The target is 15-hydroxyprostaglandin dehydrogenase [NAD(+)] from Euthyneura.

Target sequence: MELSGKVVFITGAAQGLGKGYTEALLEKGAKVFFGDVNSTVGLATLTELQERFGEANVRFVAFDVTNHQQFKDAFALAVTEFGHVDIMVNNAGIMNEAKWELMISINFVSNLH

Starting antibody Fv, numbered sequentially along each chain: VH: EVQLLESGGGVVQPGGSLRLSCAASGFTFSNYVMNWVRQAPGRGLEWVSAIWQKGINTYYADSVKGRFTISRDNSKNTLYLQMNSLRAEDTAVYYCAKAIQVSTPISVTRPIDYWGQGTLVTVSS VL: DIVMTQSPLSLPVTPGEPASISCRSSQSLLLYRNINLLDWYLQKPGQSPQLLIYLASKRYSGVPDRFSGSGSGTDFTLKISRVEAEDVGVYYCMQERQSTRTFGQGTRLEIK

Every structure and change in binding here is computed, not measured.

## Mutant 1

What happens on changing heavy-chain isoleucine 56 to methionine?

Prediction: The mutant is predicted to bind better and becomes the best design so far. In CDR-H2, Ile56 rests against target Glu51 and hydrogen-bonds to it through the backbone. Met56 keeps both contacts and also reaches target Arg52, while heavy-chain Trp52 gains contact with target Thr47. The longer, flexible side chain probably fits better along the hydrocarbon stems of the two charged residues.

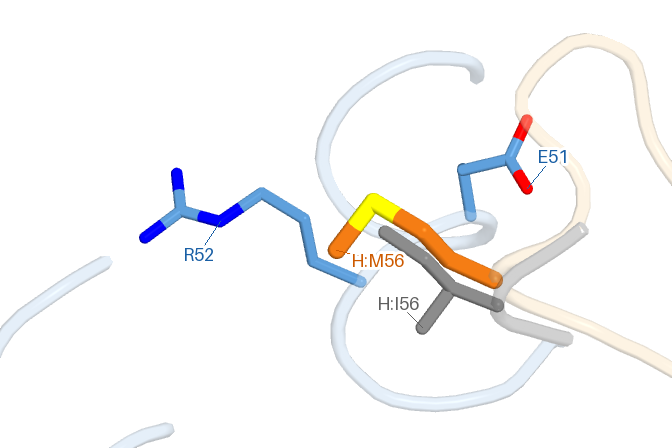
Heavy-chain isoleucine 56 (gray) to methionine (orange), with target Glu51 and Arg52 (blue). Here and below, any dashes link polar atoms that lie close in one sampled model; the discussion ignores those that don't recur across predictions.

## Mutant 2

What about heavy-chain glycine 55 to arginine together with tyrosine 59 to leucine?

Prediction: The pair scores far below the best design so far. Before these CDR-H2 edits, the Gly55 backbone hydrogen-bonds to target Glu51, and Tyr59 to the backbone of target Glu55. The mutant cannot be placed reliably on the target. Arginine may strain the loop, and leucine lacks tyrosine's hydroxyl, but the two effects cannot be separated.

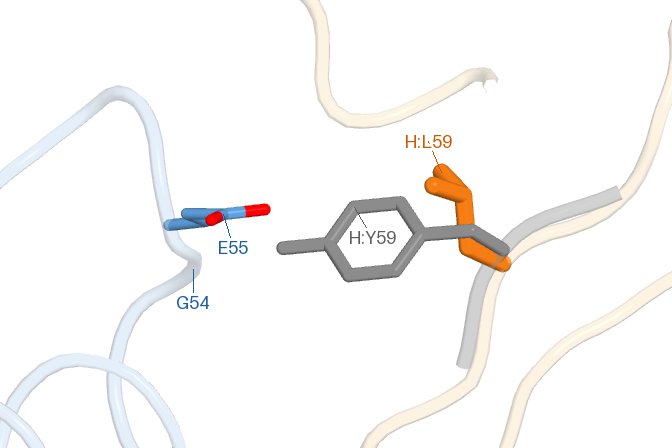
Heavy-chain tyrosine 59 to leucine, overlaid on the earlier design's pose, with target Gly54 and Glu55.

## Mutant 3

How does heavy-chain lysine 54 to glycine fare?

Prediction: The edit is computed to be highly unfavorable. Lys54, in CDR-H2, lies against target Glu51 and bonds to it through the backbone. No dependable structure emerges for the mutant. Glycine removes the side chain and its positive charge near the glutamate, and may also loosen the loop.

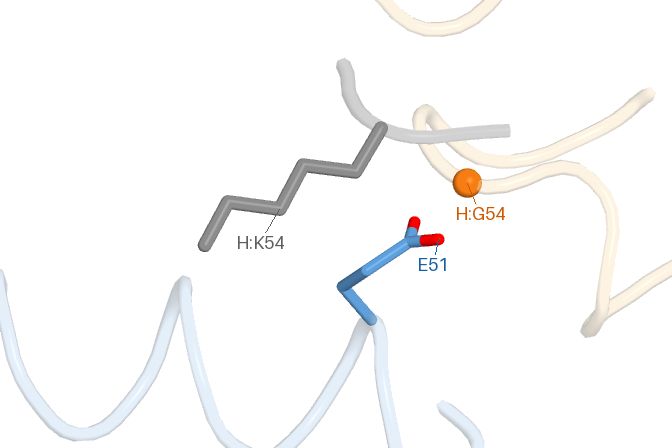
Heavy-chain lysine 54 to glycine, with target Glu51.

## Mutant 4

What does heavy-chain methionine 56 to asparagine do?

Prediction: This mutant is far inferior by the score. Asn56 keeps the backbone hydrogen bond to target Glu51 but gives up methionine's packing against that residue and target Arg52. Heavy-chain Trp52 and Arg110 also lose their contacts with target Thr47, and heavy-chain Asn57 loses its backbone bond to Glu51. A short, polar side chain here seems to unsettle the surrounding interface.

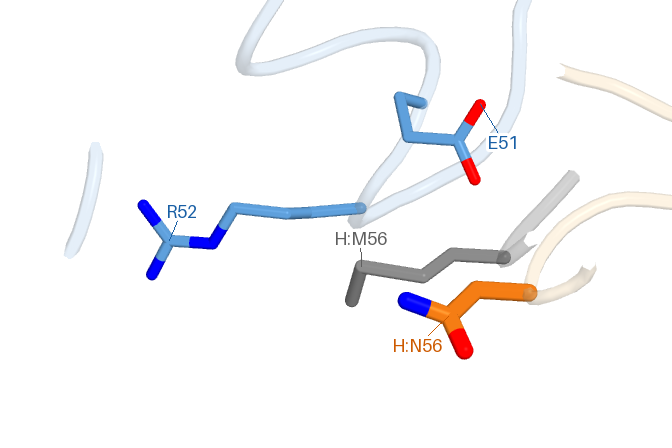
Heavy-chain methionine 56 to asparagine, with target Glu51 and Arg52.

## Mutant 5

What if heavy-chain glycine 55 to histidine is combined with light-chain leucine 31 to arginine and light-chain arginine 101 to tyrosine?

Prediction: The combination is predicted to bind much worse. His55 leans on target Glu51 and Arg52, but the backbone bonds from heavy-chain residues 53, 54 and 55 to Glu51 disappear, with Gln53 now using its side chain instead.

In CDR-L1, where leucine only grazes the target, Arg31 forms salt bridges with target Glu55 and Glu81 but approaches the like charge of target Arg59. In CDR-L3, Tyr101 loses arginine's salt bridge to target Glu55. The new contacts apparently do not offset the losses, though no single edit can be blamed.

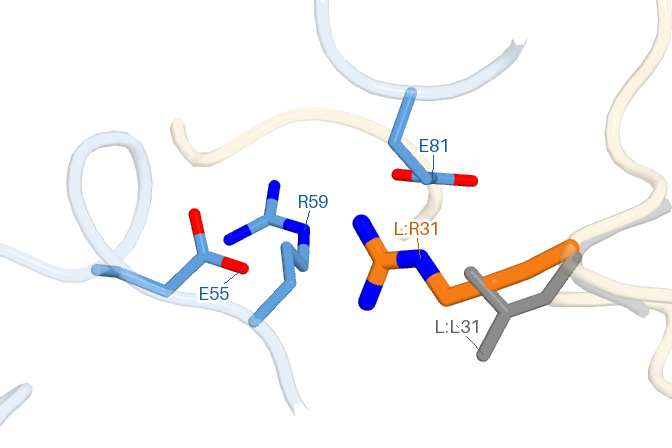
Light-chain leucine 31 to arginine, with target Glu55, Arg59 and Glu81.

## Mutant 6

How do heavy-chain glutamine 53 to tyrosine and isoleucine 106 to valine fare together?

Prediction: They score above the best design so far, and both are carried forward with Met56. Tyr53 retains the backbone bond to target Glu51 and adds packing against target Thr47, a role that suits its broad ring. In CDR-H3, Val106 keeps isoleucine's contact with target Val61 and, although smaller, also meets target Leu77, perhaps by settling more closely onto this hydrophobic patch. Either edit could account for the gain, which comes despite the loss of the salt bridge from light-chain Arg101 to target Glu55.

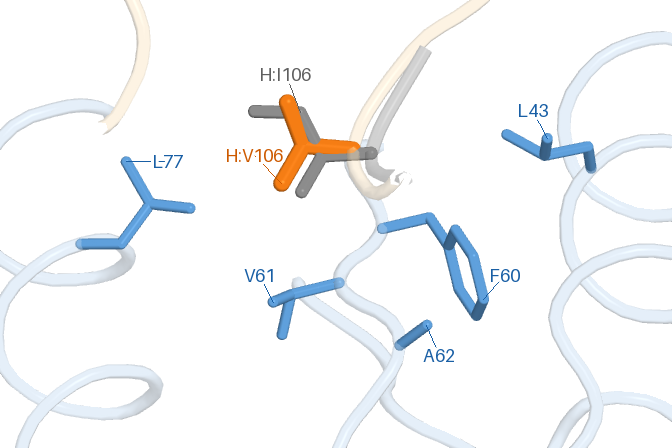
Heavy-chain isoleucine 106 to valine, with target Leu43, Phe60, Val61, Ala62 and Leu77.

## Mutant 7

What is the effect of light-chain asparagine 34 to aspartate?

Prediction: Binding is predicted to be much worse. Asn34, in CDR-L1, has no consistent contact with the target, and the mutant's placement is uncertain, so contacts do not explain the result. The added negative charge might disturb the antibody's own loops.

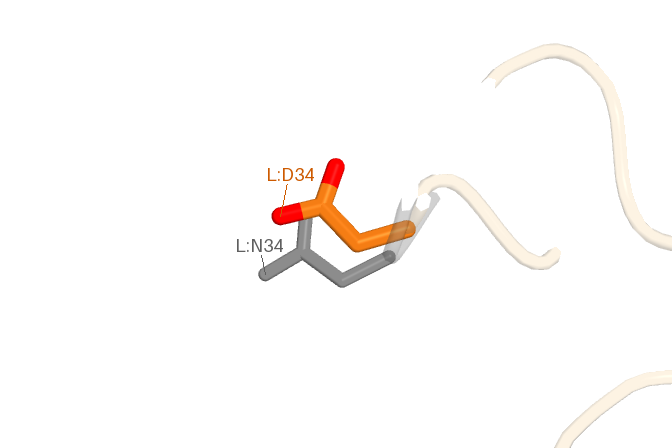
Light-chain asparagine 34 to aspartate, overlaid on the earlier design's pose, with no target residue near enough to draw.

## Mutant 8

What comes of heavy-chain tyrosine 53 to asparagine, heavy-chain serine 103 to arginine and light-chain serine 99 to asparagine?

Prediction: Together they are computed to be strongly unfavorable. Beforehand, Tyr53 contacts target Thr47 and Glu51, Ser103 in CDR-H3 brushes target Leu43, and Ser99 in CDR-L3 hydrogen-bonds to target Glu55. The mutant yields no trustworthy complex. Losing the ring, adding a bulky positive charge or disturbing the serine's bond could each contribute.

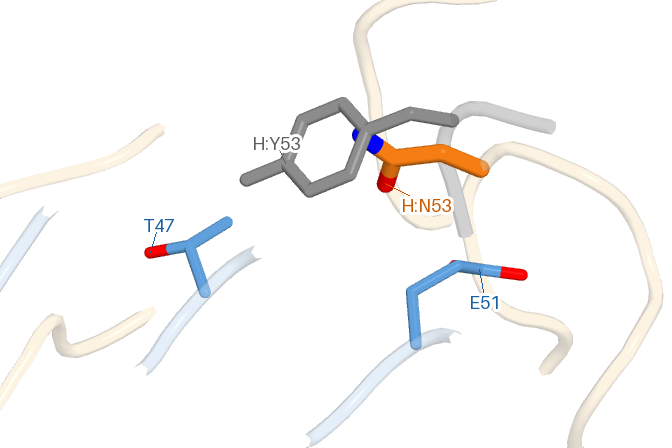
Heavy-chain tyrosine 53 to asparagine, with target Thr47 and Glu51.

## Mutant 9

What about heavy-chain serine 103 to aspartate, heavy-chain serine 107 to leucine and light-chain leucine 31 to isoleucine?

Prediction: This mutant is superior by the score and becomes the best design so far, with all three edits kept. Asp103 turns a glancing contact with target Leu43 into packing, whereas Leu107, like the serine it replaces, only skims target Leu43 and Leu46. Light-chain Ile31 rests against target Glu81, which leucine hardly reaches, and light-chain Tyr32 gains contact with target Val61. A closer fit at several points may explain the gain, but no edit is tested alone.

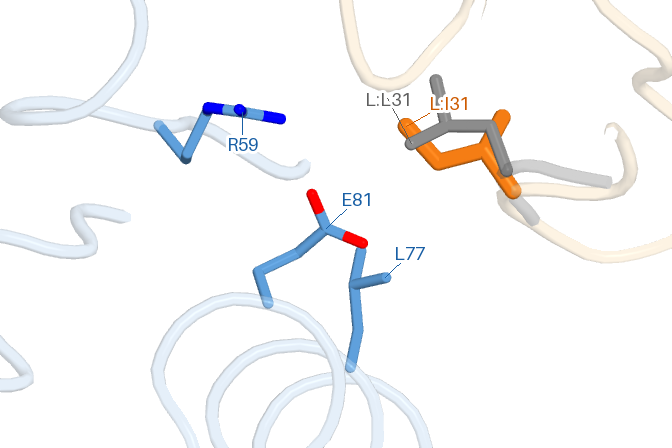
Light-chain leucine 31 to isoleucine, with target Arg59, Leu77 and Glu81.

## Mutant 10

How does heavy-chain tryptophan 52 to arginine compare?

Prediction: It scores below the best design so far. The large ring of Trp52 in CDR-H2 spans target Thr47, Gln50, Glu51 and Glu55, and arginine trades that coverage for a salt bridge with Glu51. Heavy-chain Tyr53 and Met56 lose their backbone bonds to that glutamate, and Lys54 its packing. Although heavy-chain Asn57 and Tyr59 form new hydrogen bonds, broad aromatic packing appears to be worth more here than a charge pair.

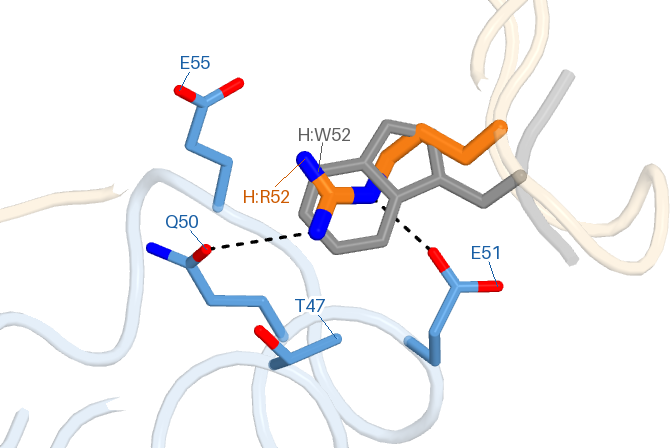
Heavy-chain tryptophan 52 to arginine, with target Thr47, Gln50, Glu51 and Glu55.

## Mutant 11

What does heavy-chain proline 105 to tyrosine do?

Prediction: The mutant is predicted to bind worse. With either residue, this CDR-H3 position forms a backbone-to-backbone hydrogen bond with target Ala62, and the mutant even adds contact between light-chain Tyr32 and target Asp73. The contacts therefore do not account for the decline. Proline's ring may help by holding the loop in shape.

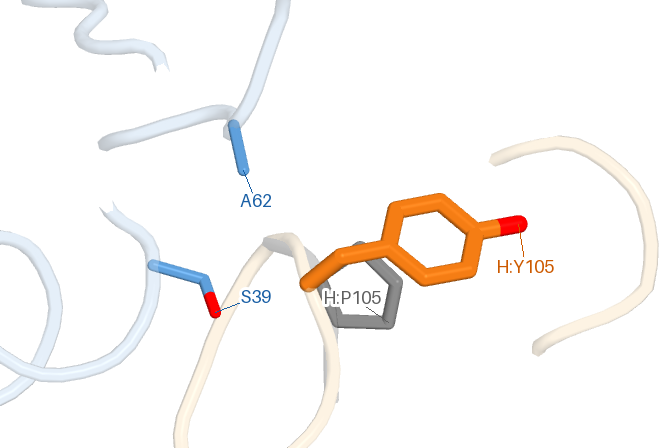
Heavy-chain proline 105 to tyrosine, with target Ser39 and Ala62.

## Mutant 12

What if heavy-chain methionine 56 to asparagine is paired with heavy-chain proline 105 to glycine?

Prediction: By the score, the pair is far inferior. Asn56 keeps both its bond and its packing with target Glu51 this time, but again misses target Arg52, and heavy-chain Trp52 again leaves target Thr47. Gly105 loses the backbone bond to target Ala62 and only brushes the surface, consistent with a looser loop. Since Asn56 alone is very costly in mutant 4, glycine's share is unclear.

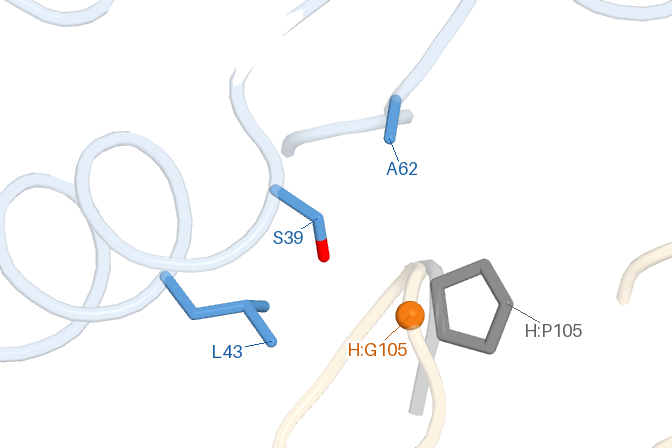
Heavy-chain proline 105 to glycine, with target Ser39, Leu43 and Ala62.

## Mutant 13

How do heavy-chain tyrosine 59 to valine, heavy-chain proline 105 to methionine and light-chain serine 99 to arginine fare?

Prediction: They score far below the best design so far. Tyr59 lies against target Glu55 and bonds to its backbone, Ser99 bonds to the same glutamate, and Pro105 pairs with the backbone of target Ala62. The mutant's structure is too uncertain to assign contacts. Valine lacks a hydroxyl and methionine lacks proline's rigidity, so both attachment points may suffer, even with arginine offering an opposite charge to Glu55.

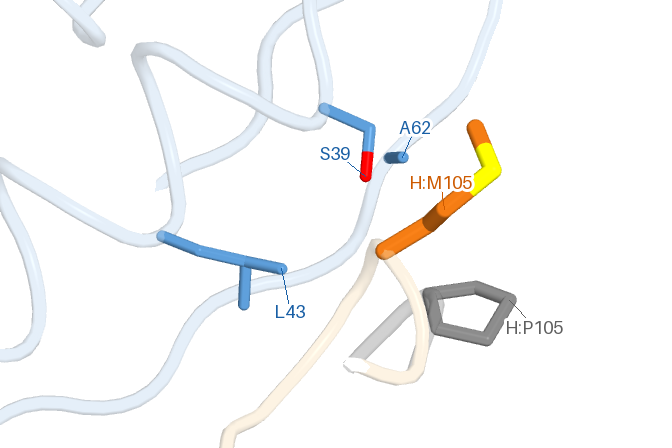
Heavy-chain proline 105 to methionine, overlaid on the earlier design's pose, with target Ser39, Leu43 and Ala62.

## Mutant 14

What is the effect of heavy-chain asparagine 57 to leucine?

Prediction: The edit is computed to be very unfavorable. Asn57, in CDR-H2, bonds through its side chain to the backbone of target Gln50, and through its own backbone to target Glu51. Leucine still lies against Glu51 and adds target Gly54, but both bonds vanish, as do the contacts of heavy-chain Trp52 and Arg110 with target Thr47. The two side chains are similar in size, which suggests that the polar amide is what matters.

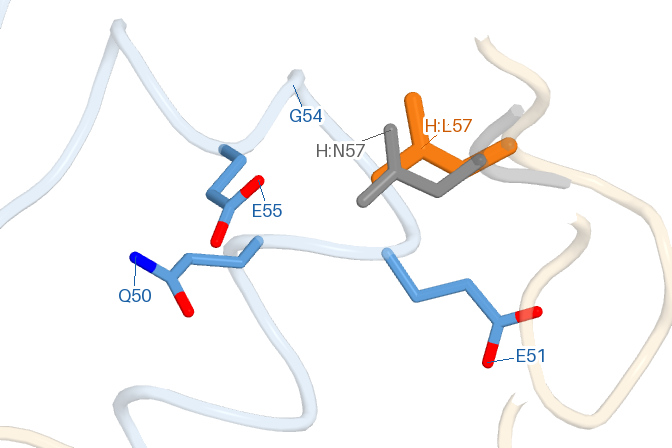
Heavy-chain asparagine 57 to leucine, with target Gln50, Glu51, Gly54 and Glu55.

## Mutant 15

What comes of heavy-chain glycine 55 to asparagine with methionine 56 to tryptophan?

Prediction: The mutant is predicted to bind much worse. In the best design so far, Gly55 touches target Glu51 only lightly, while Met56 bonds to it and lies across it and target Arg52. No reliable arrangement is found for the mutant. The turn may need glycine's backbone freedom, or tryptophan may be too bulky for methionine's place.

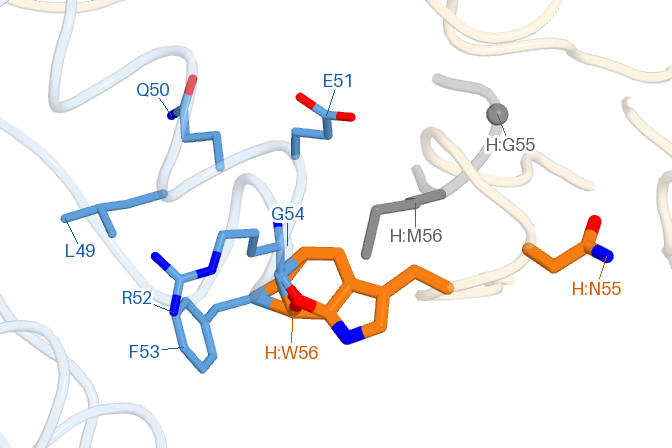
Heavy-chain methionine 56 to tryptophan and glycine 55 to asparagine, with target Leu49 through Gly54.

## The resulting design

Mutant 9 is the best overall and is predicted to bind far better than the start, with a confidently modelled interface. It carries heavy-chain Tyr53, Met56, Asp103, Val106 and Leu107, and light-chain Ile31.

Final sequence: VH: EVQLLESGGGVVQPGGSLRLSCAASGFTFSNYVMNWVRQAPGRGLEWVSAIWYKGMNTYYADSVKGRFTISRDNSKNTLYLQMNSLRAEDTAVYYCAKAIQVDTPVLVTRPIDYWGQGTLVTVSS VL: DIVMTQSPLSLPVTPGEPASISCRSSQSLLIYRNINLLDWYLQKPGQSPQLLIYLASKRYSGVPDRFSGSGSGTDFTLKISRVEAEDVGVYYCMQERQSTRTFGQGTRLEIK

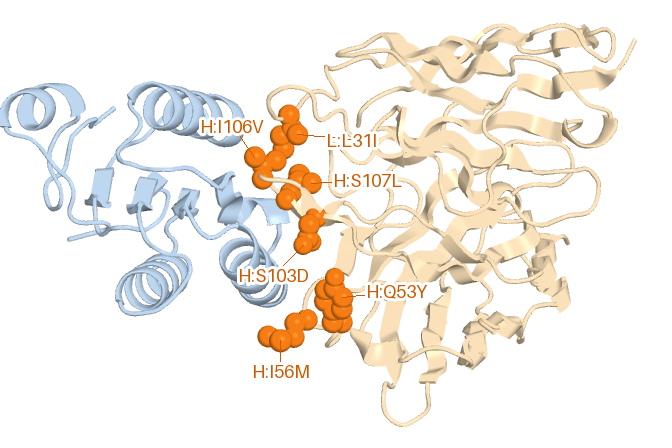
The final complex, with the target pale blue, the antibody pale orange and side chains that differ from the start as orange spheres.

## What does this target want from a binder?

The predictions favor a heavy-chain CDR-H2 that surrounds the helical target residue Glu51 with backbone hydrogen bonds. In that loop they prefer a broad aromatic at 52, lysine over glycine at 54, a long, flexible, nonpolar side chain at 56 and a hydrogen-bonding amide at 57. Heavy-chain Tyr53 and Gly55 also appear suitable, as do the hydroxyls of heavy-chain Tyr59 and light-chain Ser99 at target Glu55, though these four are only tested in combinations.

On the patch formed by target Leu43, Val61 and Leu77, the favored design places compact heavy-chain Val106 and Val108 and aromatic light-chain Tyr32, while rigid heavy-chain Pro105 bonds to the backbone of target Ala62. Light-chain Ile31 and Arg97 meet target Glu81 with packing and a salt bridge, respectively.

The predictions disfavor trading CDR-H2 packing or backbone bonds for salt bridges, replacing heavy-chain Pro105, and putting aspartate at light-chain 34, even though that position has no steady hold on the target.